Designing an antibody against a thioredoxin-like fold protein

A phenylalanine on a loop marks this site on the target, a thioredoxin-like fold domain-containing protein from Thermodesulfobacteriota. All structures and outcomes here come from computational predictions assessed at the interface, not from measurements.

Target sequence: MLIQVLGTGCSKCNELEKLVKDVVAAKGCDATVEKVTDLQQIAMLGVFVTPGLVIDGAVKAAGKMPTRQEIEGWIG

Starting antibody Fv: VH: EVQLVESGGGLVQPGGSLRLSCAASGFTFSNYIMNWVRQAPGKGLEWVSWIGYNGNKKYYADSVKGRFTISRDNAKNSLSLQMNSLRDEDTAVYYCARLAPKGDVFTLDVWGQGTTVTVSS VL: DIQMTQSPSSVSASVGDRVTITCRASQGFSDDLAWYQQKPGKAPKFLIYATDKLQSGVPSRFSGSGSGTDFTLTISSLQPEDFATYYCLQLSDNIPTFGGGTKVEIK

A model of the two together, with the target as the first chain:
């Protein structure tokens, strides 16, 4: 499972990365968490409002902070 | 100079069709998501559609879904909007607009001057 | 879907007045909010991105602020050339949504 956290280093972007890593650790799942900070790469993934979350190529959130429960459901 | 120029507007009867074009110059067209935005007489701006870099992803406002088709030709630096089954409420000035990175965000930074579509009996 | 409520719908003000325009989102989103100025018969002109950052060439009397659901455009000292309609824009879920516009009329 590849989880991409999209953002340019804003506080909300860093908060999302931490939340995703916490959920992955708590579930003990085999997932790679990658931070994508280049705006062209972010847009090529289909996101043009940060923070963004992409799981296995599917956009899960753009321009909103997902809840922990939403992230747990998407990873689960 | 970055420039967008719309064309193809005109007078059409309800149920008719029109095809709008937008010619782009002064930038690498294939690197940008492109948008159509419209404005009815005396009304506000309404987003209509956008198309991804290679045309692989397209989004439409609910009001035009199933009737309008956005497309692009990156070799010709052109954006198109095929409008079918036109209704009176589609009467508007239609703008093409470029979605571009600005700092840490994206926004519609360059707009054309618009082309007018009038749907009238 | 996030709805943008822009207020007031119109305002009449004198040259030199401070004018404040607000946009309220139906729910919180990123602070990626833009402001546009549109004069009659012309395309919208891009003013402000990322809530509070001025586009090059925009006079410093324009400023933006806000976060969460509430965003404000301020013209600190209205000039005759500022007679126009102003729109906010946000792109939550990759869908551009404009506010309804605020027409600024000079008395």
């Amino acid at each position: 499972m590849l989880i991409q956290v999209l953002g340019t280093g804003c506080s909300k972007c860093n908060e999302l990365e931490k939340l995703v890593k916490d959920v992955v650790a708590a579930k003990g799942c085999d997932a790679t968490v990658e931070k994508v900070t280049d705006l062209q790469q972010i847009a090529m993934l289909g996101v043009f409002v940060t923070p963004g979350l992409v799981i296995d190529g599917a956009v899960k959130a753009a321009g909103k902070m997902p809840t922990r429960q939403e992230i747990e459901g998407w990873i689960g | 100079e970055v420039q967008l120029v719309e064309s193809g507007g005109g007078l059409v009867q309800p149920g008719g069709s029109l095809r709008l074009s937008c010619a782009a110059s002064g930038f690498t067209f294939s690197n940008y998501i492109m948008n159509w935005v419209r404005q009815a007489p005396g009304k506000g701006l309404e987003w209509v559609s956008w198309i991804g870099y290679n045309g692989n992803k397209k989004y439409y406002a609910d009001s035009v879904k199933g009737r309008f088709t956005i497309s692009r030709d990156n070799a010709k630096n052109s954006l198109s909007l095929q409008m079918n089954s036109l209704r009176d409420e589609d009467t508007a000035v239609y703008y093409c607009a470029r979605l571009a990175p600005k700092g840490d965000v994206f926004t519609l930074d360059v707009w054309g001057q618009g082309t007018t579509v009038t749907v009238s009996s | 879907d996030i709805q943008m409520t822009q207020s007031p719908s119109s305002v009449s003000a004198s040259v030199g007045d401070r004018v404040t325009i607000t946009c309220r989102a139906s729910q919180g989103f990123s602070d990626d909010l833009a402001w546009y100025q549109q004069k009659p018969g012309k395309a919208p002109k891009f003013l402000i991105y990322a809530t509070d950052k001025l586009q090059s060439g925009v006079p410093s009397r324009f400023s933006g602020s806000g976060s969460g659901t509430d965003f404000t455009l301020t013209i600190s000292s209205l000039q005759p050339e500022d007679f126009a309609t102003y729109y906010c824009l946000q792109l939550s879920d990759n869908i551009p949504t404009f506010g309804g516009g605020t027409k600024v009329e000079i008395k």

HC and LC mark the antibody's heavy and light chains, and residues without a chain label belong to the target. Numbering is sequential along each chain.

At the start, that phenylalanine, F48, is surrounded by HC I33, HC W50, HC L99, HC F106, LC L91 and LC N94. Each candidate mutates the incumbent, the best design so far.

Candidate 1. What do HC L99F, HC P101L, HC D104L and LC F29I do?

Prediction: They are expected to reduce affinity. In the incumbent, the three HC residues, all in CDR-H3, meet F48, L39 and T8 respectively, while the LC F29 backbone hydrogen-bonds to K12. No reliable complex emerges, so crowding by the larger side chains is only a possibility.

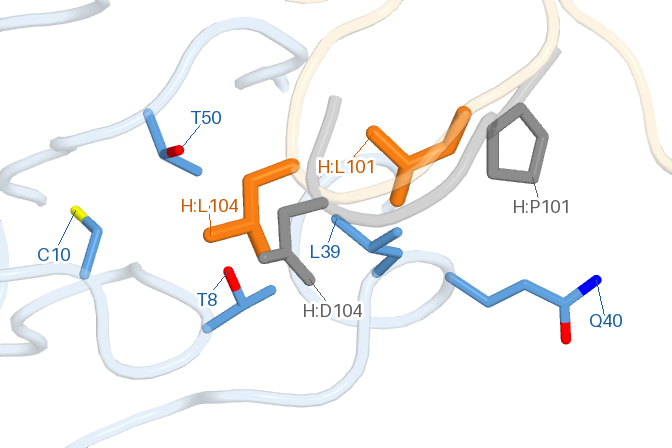
HC D104L and HC P101L near target T8 and L39, with old side chains gray, new ones orange and target residues blue. Throughout, dashed lines are the polar contacts of just the one model drawn; the text counts only contacts that most of the models share.

Candidate 2. How do HC G103L and LC D93K fare?

Prediction: Modelled affinity is about unchanged. The CDR-L3 charge reversal trades a salt bridge with K64 for packing against V59, and HC 103 still only grazes L39. New contacts elsewhere, including backbone hydrogen bonds to F48 and T50, may compensate. Neither mutation is kept.

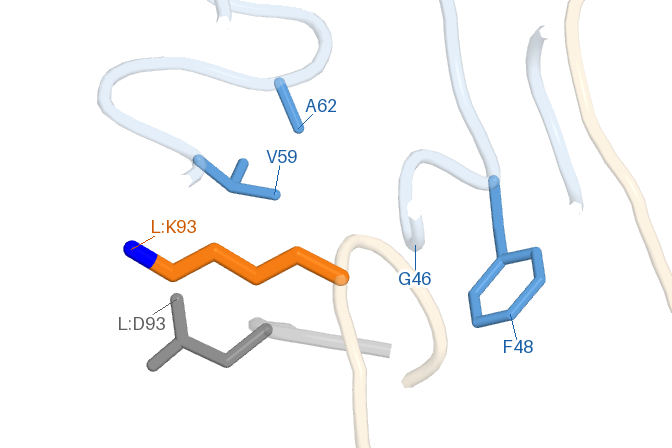
LC D93K near target V59 and A62.

Candidate 3. What about HC D104L with LC G28Q, LC S30L and LC D31Q?

Prediction: This scores below the incumbent. Leucine cannot make the aspartate's hydrogen bond to T8, and in CDR-L1 it may be too bulky where LC S30 lies against G63. The new binding geometry is too uncertain to check either idea.

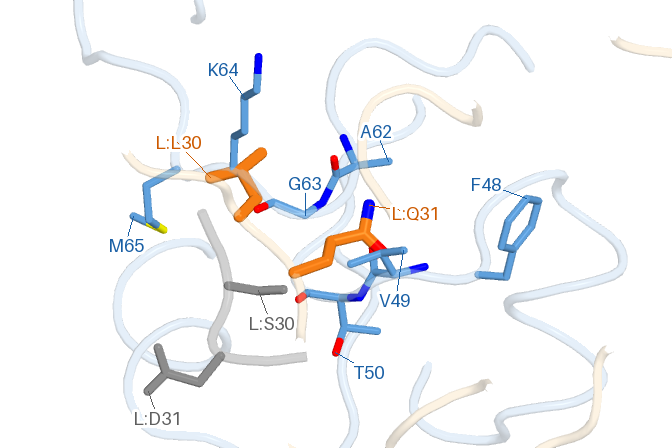
LC S30L and LC D31Q near target G63 and K64.

Candidate 4. What follows from HC L99P and HC F106R?

Prediction: The pair is predicted to impair binding. Both original residues touch F48, and HC F106 also reaches L39 and A43. No dependable pose results, but charge probably suits this nonpolar patch poorly, and proline may distort CDR-H3.

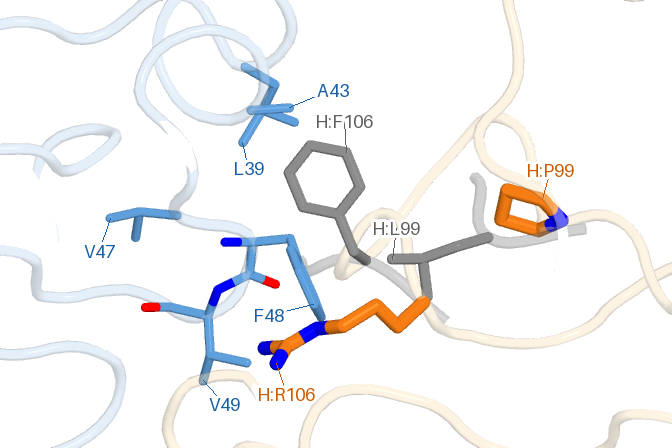
HC F106R and HC L99P near target L39, A43 and F48.

Candidate 5. How does CDR-H3 take HC G103I and HC V105W?

Prediction: Computed affinity is lower. Neither original residue has much target contact, and the variant cannot be placed confidently, so contacts do not explain the loss.

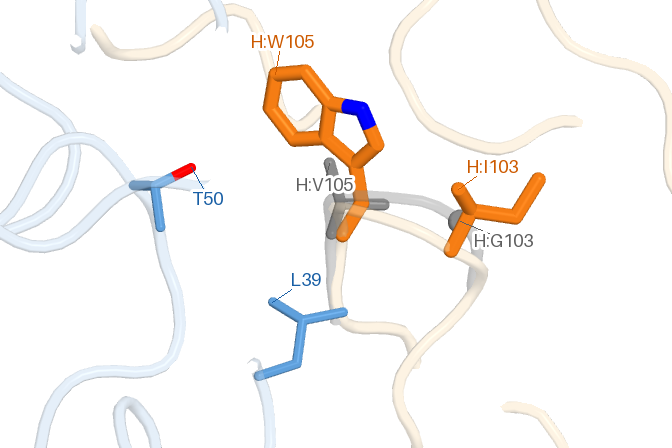
HC V105W and HC G103I with target L39 and T50.

Candidate 6. What happens with HC Y53H and HC D104Y?

Prediction: The candidate scores about level with the incumbent, which stays. Histidine in CDR-H2 keeps the contact with M44 but not A43. The new tyrosine merely brushes T8, suggesting that the aspartate's hydrogen bond there is dispensable.

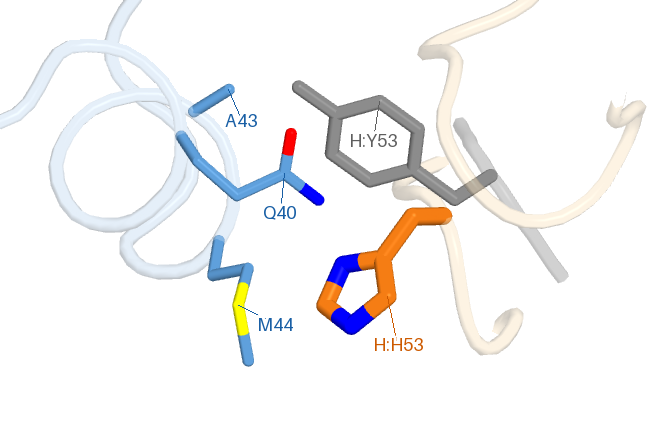
HC Y53H beside target A43 and M44.

Candidate 7. Where do HC Y53F, HC P101N, LC F29L and LC S30A lead?

Prediction: To a predicted loss. The original residues touch A43, M44, L39, K12 and G63. Polar asparagine may be a poorer partner for L39 than proline, though without a trustworthy structure the cause stays open.

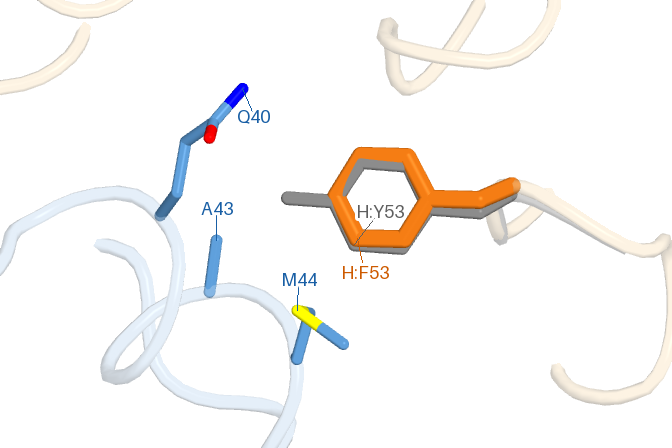
HC Y53F beside target A43 and M44.

Candidate 8. What comes of HC Y53I, HC L99P, HC D104S and LC L91E?

Prediction: The set is expected to reduce affinity. Two leucines around F48 are replaced, one by glutamate, whose charge would be costly to bury. This is an inference from the old contacts, as the new ones are unresolved.

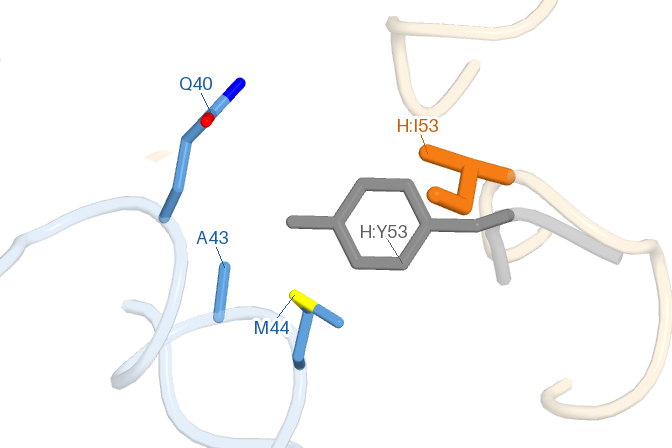
HC Y53I near target Q40, A43 and M44.

Candidate 9. How do HC F106I, LC Q27Y, LC S92D and LC D93I compare?

Prediction: They score below the incumbent. They remove the ring spanning L39, A43 and F48, along with the K64 salt bridge, and no convincing pose remains. Since candidate 2 tolerates losing that bridge, the ring is the likelier suspect of the two.

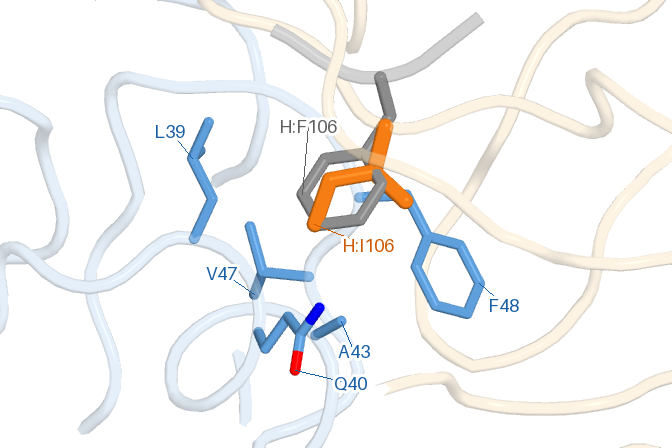
HC F106I facing target L39, A43 and F48.

Candidate 10. What about HC Y53P, HC K57Y, LC L33F and LC L91N?

Prediction: They bring a large predicted gain, and all four pass into the new incumbent. In CDR-H2, HC K57 has no stable contact, whereas tyrosine lies against L45 and G46 and hydrogen-bonds to the backbone of target G57. Its ring and hydroxyl suit a surface offering both nonpolar contact and exposed backbone.

Proline preserves the packing on A43 and M44, LC 91 shifts from F48 to V49, and LC 33 stays out of the interface. Elsewhere, LC N94 gains A62 and LC S30 loses G63. The tyrosine is a plausible contributor, but no variant isolates it.

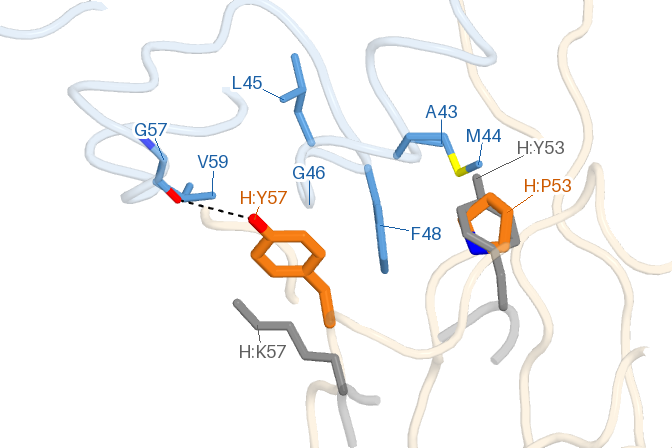
HC K57Y and HC Y53P with target A43, M44, L45, G46 and G57.

Candidate 11. What do HC N31D and HC N54T do?

Prediction: Expected affinity hardly moves, and neither is carried forward. Aspartate in CDR-H1 gives up a hydrogen bond and packing with Q40, while threonine in CDR-H2 keeps the M44 contact. This edge of the site appears tolerant.

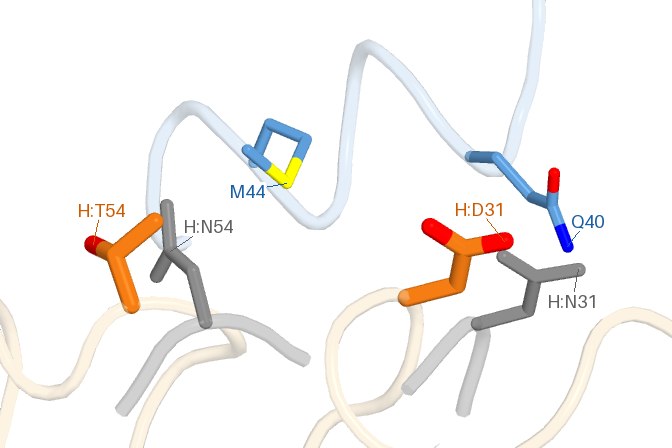
HC N31D and HC N54T beside target Q40 and M44.

Candidate 12. How do HC P53A and HC G103R fare?

Prediction: Modelled affinity is far lower. The proline rests on A43 and M44, while the glycine scarcely reaches L39. Both residue types can shape loops, which may matter here, but the variant yields no reliable structure to show it.

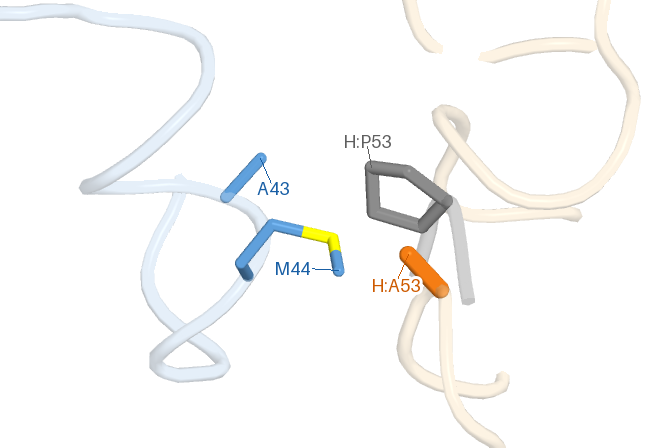
HC P53A beside target A43 and M44.

Candidate 13. What follows from HC W50V, HC I51D, HC F106I and LC D93I?

Prediction: A large predicted loss. Two aromatic walls around F48 shrink, the K64 salt bridge loses its acid, and a charge enters CDR-H2. The new arrangement is uncertain, but a damaged F48 pocket is a reasonable explanation.

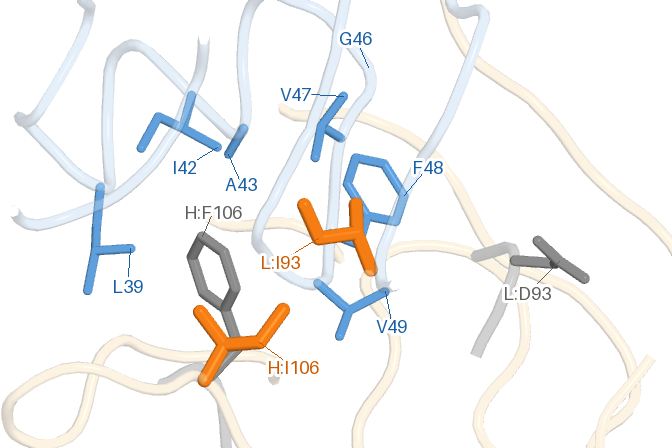
LC D93I and HC F106I with target L39, A43 and F48.

Candidate 14. What happens with HC I33F and LC F29D?

Prediction: The pair is predicted to improve binding, and this becomes the incumbent. In CDR-H1, phenylalanine keeps isoleucine's contacts with A43 and F48 and adds G46 and V47, so its flat ring apparently covers the loop more fully. LC 29 loses its backbone hydrogen bond to K12 and its packing on K64, and the LC D93 salt bridge goes too. The added packing may outweigh these losses, though neither mutation is tested alone.

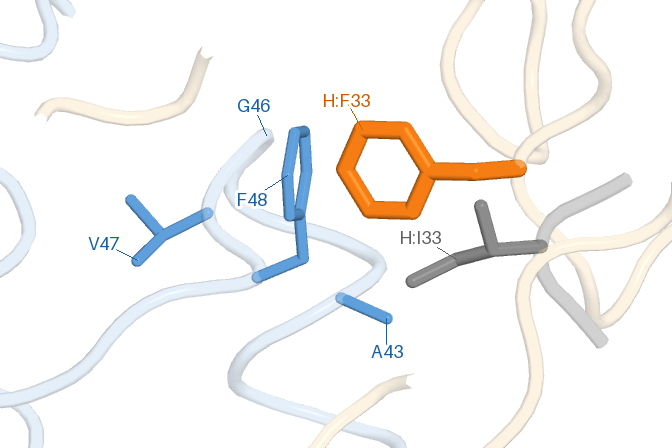
HC I33F against target A43, G46, V47 and F48.

Candidate 15. Where do HC N31M, HC F33W, HC Y57R and HC F106Y lead?

Prediction: The candidate scores far below the incumbent. Tryptophan, arginine and tyrosine form backbone hydrogen bonds to A43, L45 and L39 respectively. However, HC 33 loses V47, HC 57 loses its bond to G57 and its packing on L45 and V59, and HC 31 nearly leaves Q40. The new bonds seemingly cannot repay the lost fit.

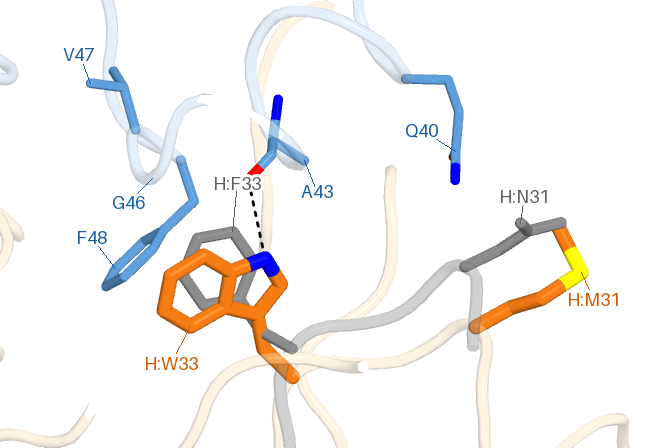
HC F33W and HC N31M near target Q40, A43 and F48.

Candidate 16. What comes of HC F33L, HC G55D, HC F106Y and LC D29F?

Prediction: They are expected to reduce affinity sharply. Leucine gives up G46 and V47, and HC D55 makes no lasting contact. Restored LC contacts with K12 and K64 do not rescue the design, nor do hydrogen bonds from HC Y106 to the L39 and A43 backbone. Like candidate 15, this alters both HC F33 and HC F106, so their effects cannot be separated.

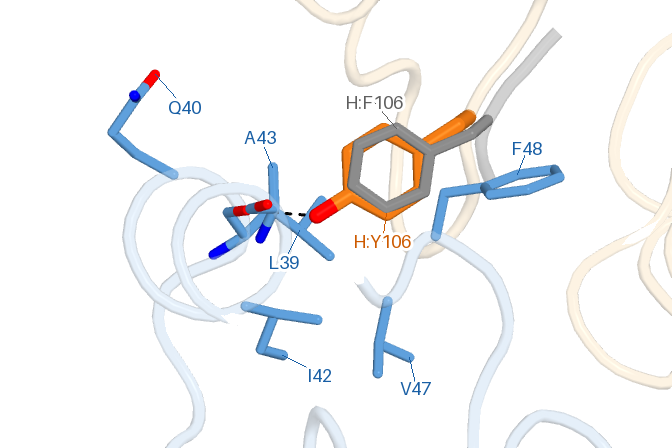
HC F106Y facing target L39, A43 and F48.

The best design overall is candidate 14, carrying HC I33F, HC Y53P, HC K57Y, LC F29D, LC L33F and LC L91N. Its predicted affinity is far higher than the starting design's, with moderate confidence in the modelled interface.

Final sequence: VH: EVQLVESGGGLVQPGGSLRLSCAASGFTFSNYFMNWVRQAPGKGLEWVSWIGPNGNYKYYADSVKGRFTISRDNAKNSLSLQMNSLRDEDTAVYYCARLAPKGDVFTLDVWGQGTTVTVSS VL: DIQMTQSPSSVSASVGDRVTITCRASQGDSDDFAWYQQKPGKAPKFLIYATDKLQSGVPSRFSGSGSGTDFTLTISSLQPEDFATYYCLQNSDNIPTFGGGTKVEIK

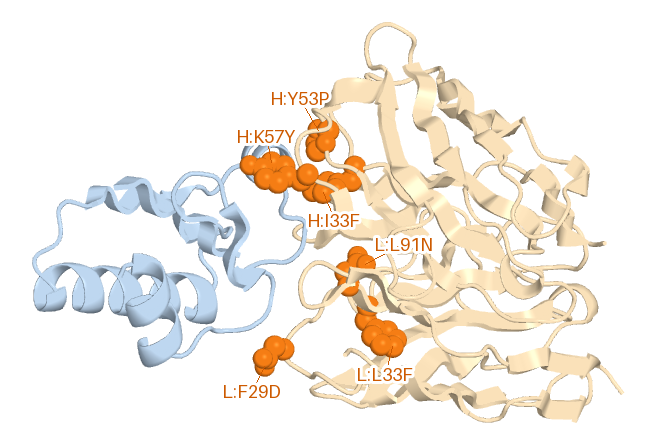
The final complex, with the target pale blue, the antibody pale orange and side chains that differ from the start as orange spheres.

The predictions favor a largely nonpolar enclosure for target F48, built from aromatic HC F33, HC W50 and HC F106 with HC L99 and LC P96, and edged by neutral LC N91 and LC N94. They favor compact prolines against the helix, HC P53 at A43 and M44 and HC P101 at L39, plus a tyrosine at HC 57 that covers L45, G46 and V59 and bonds to the backbone of target G57.

The T8 hydrogen bond and K64 salt bridge appear optional. Judging from mutations tried in combination, the changes to avoid are charges or smaller side chains in the F48 pocket, replacing the phenylalanine at HC 33 or HC 106, and trading close packing for extra hydrogen bonds.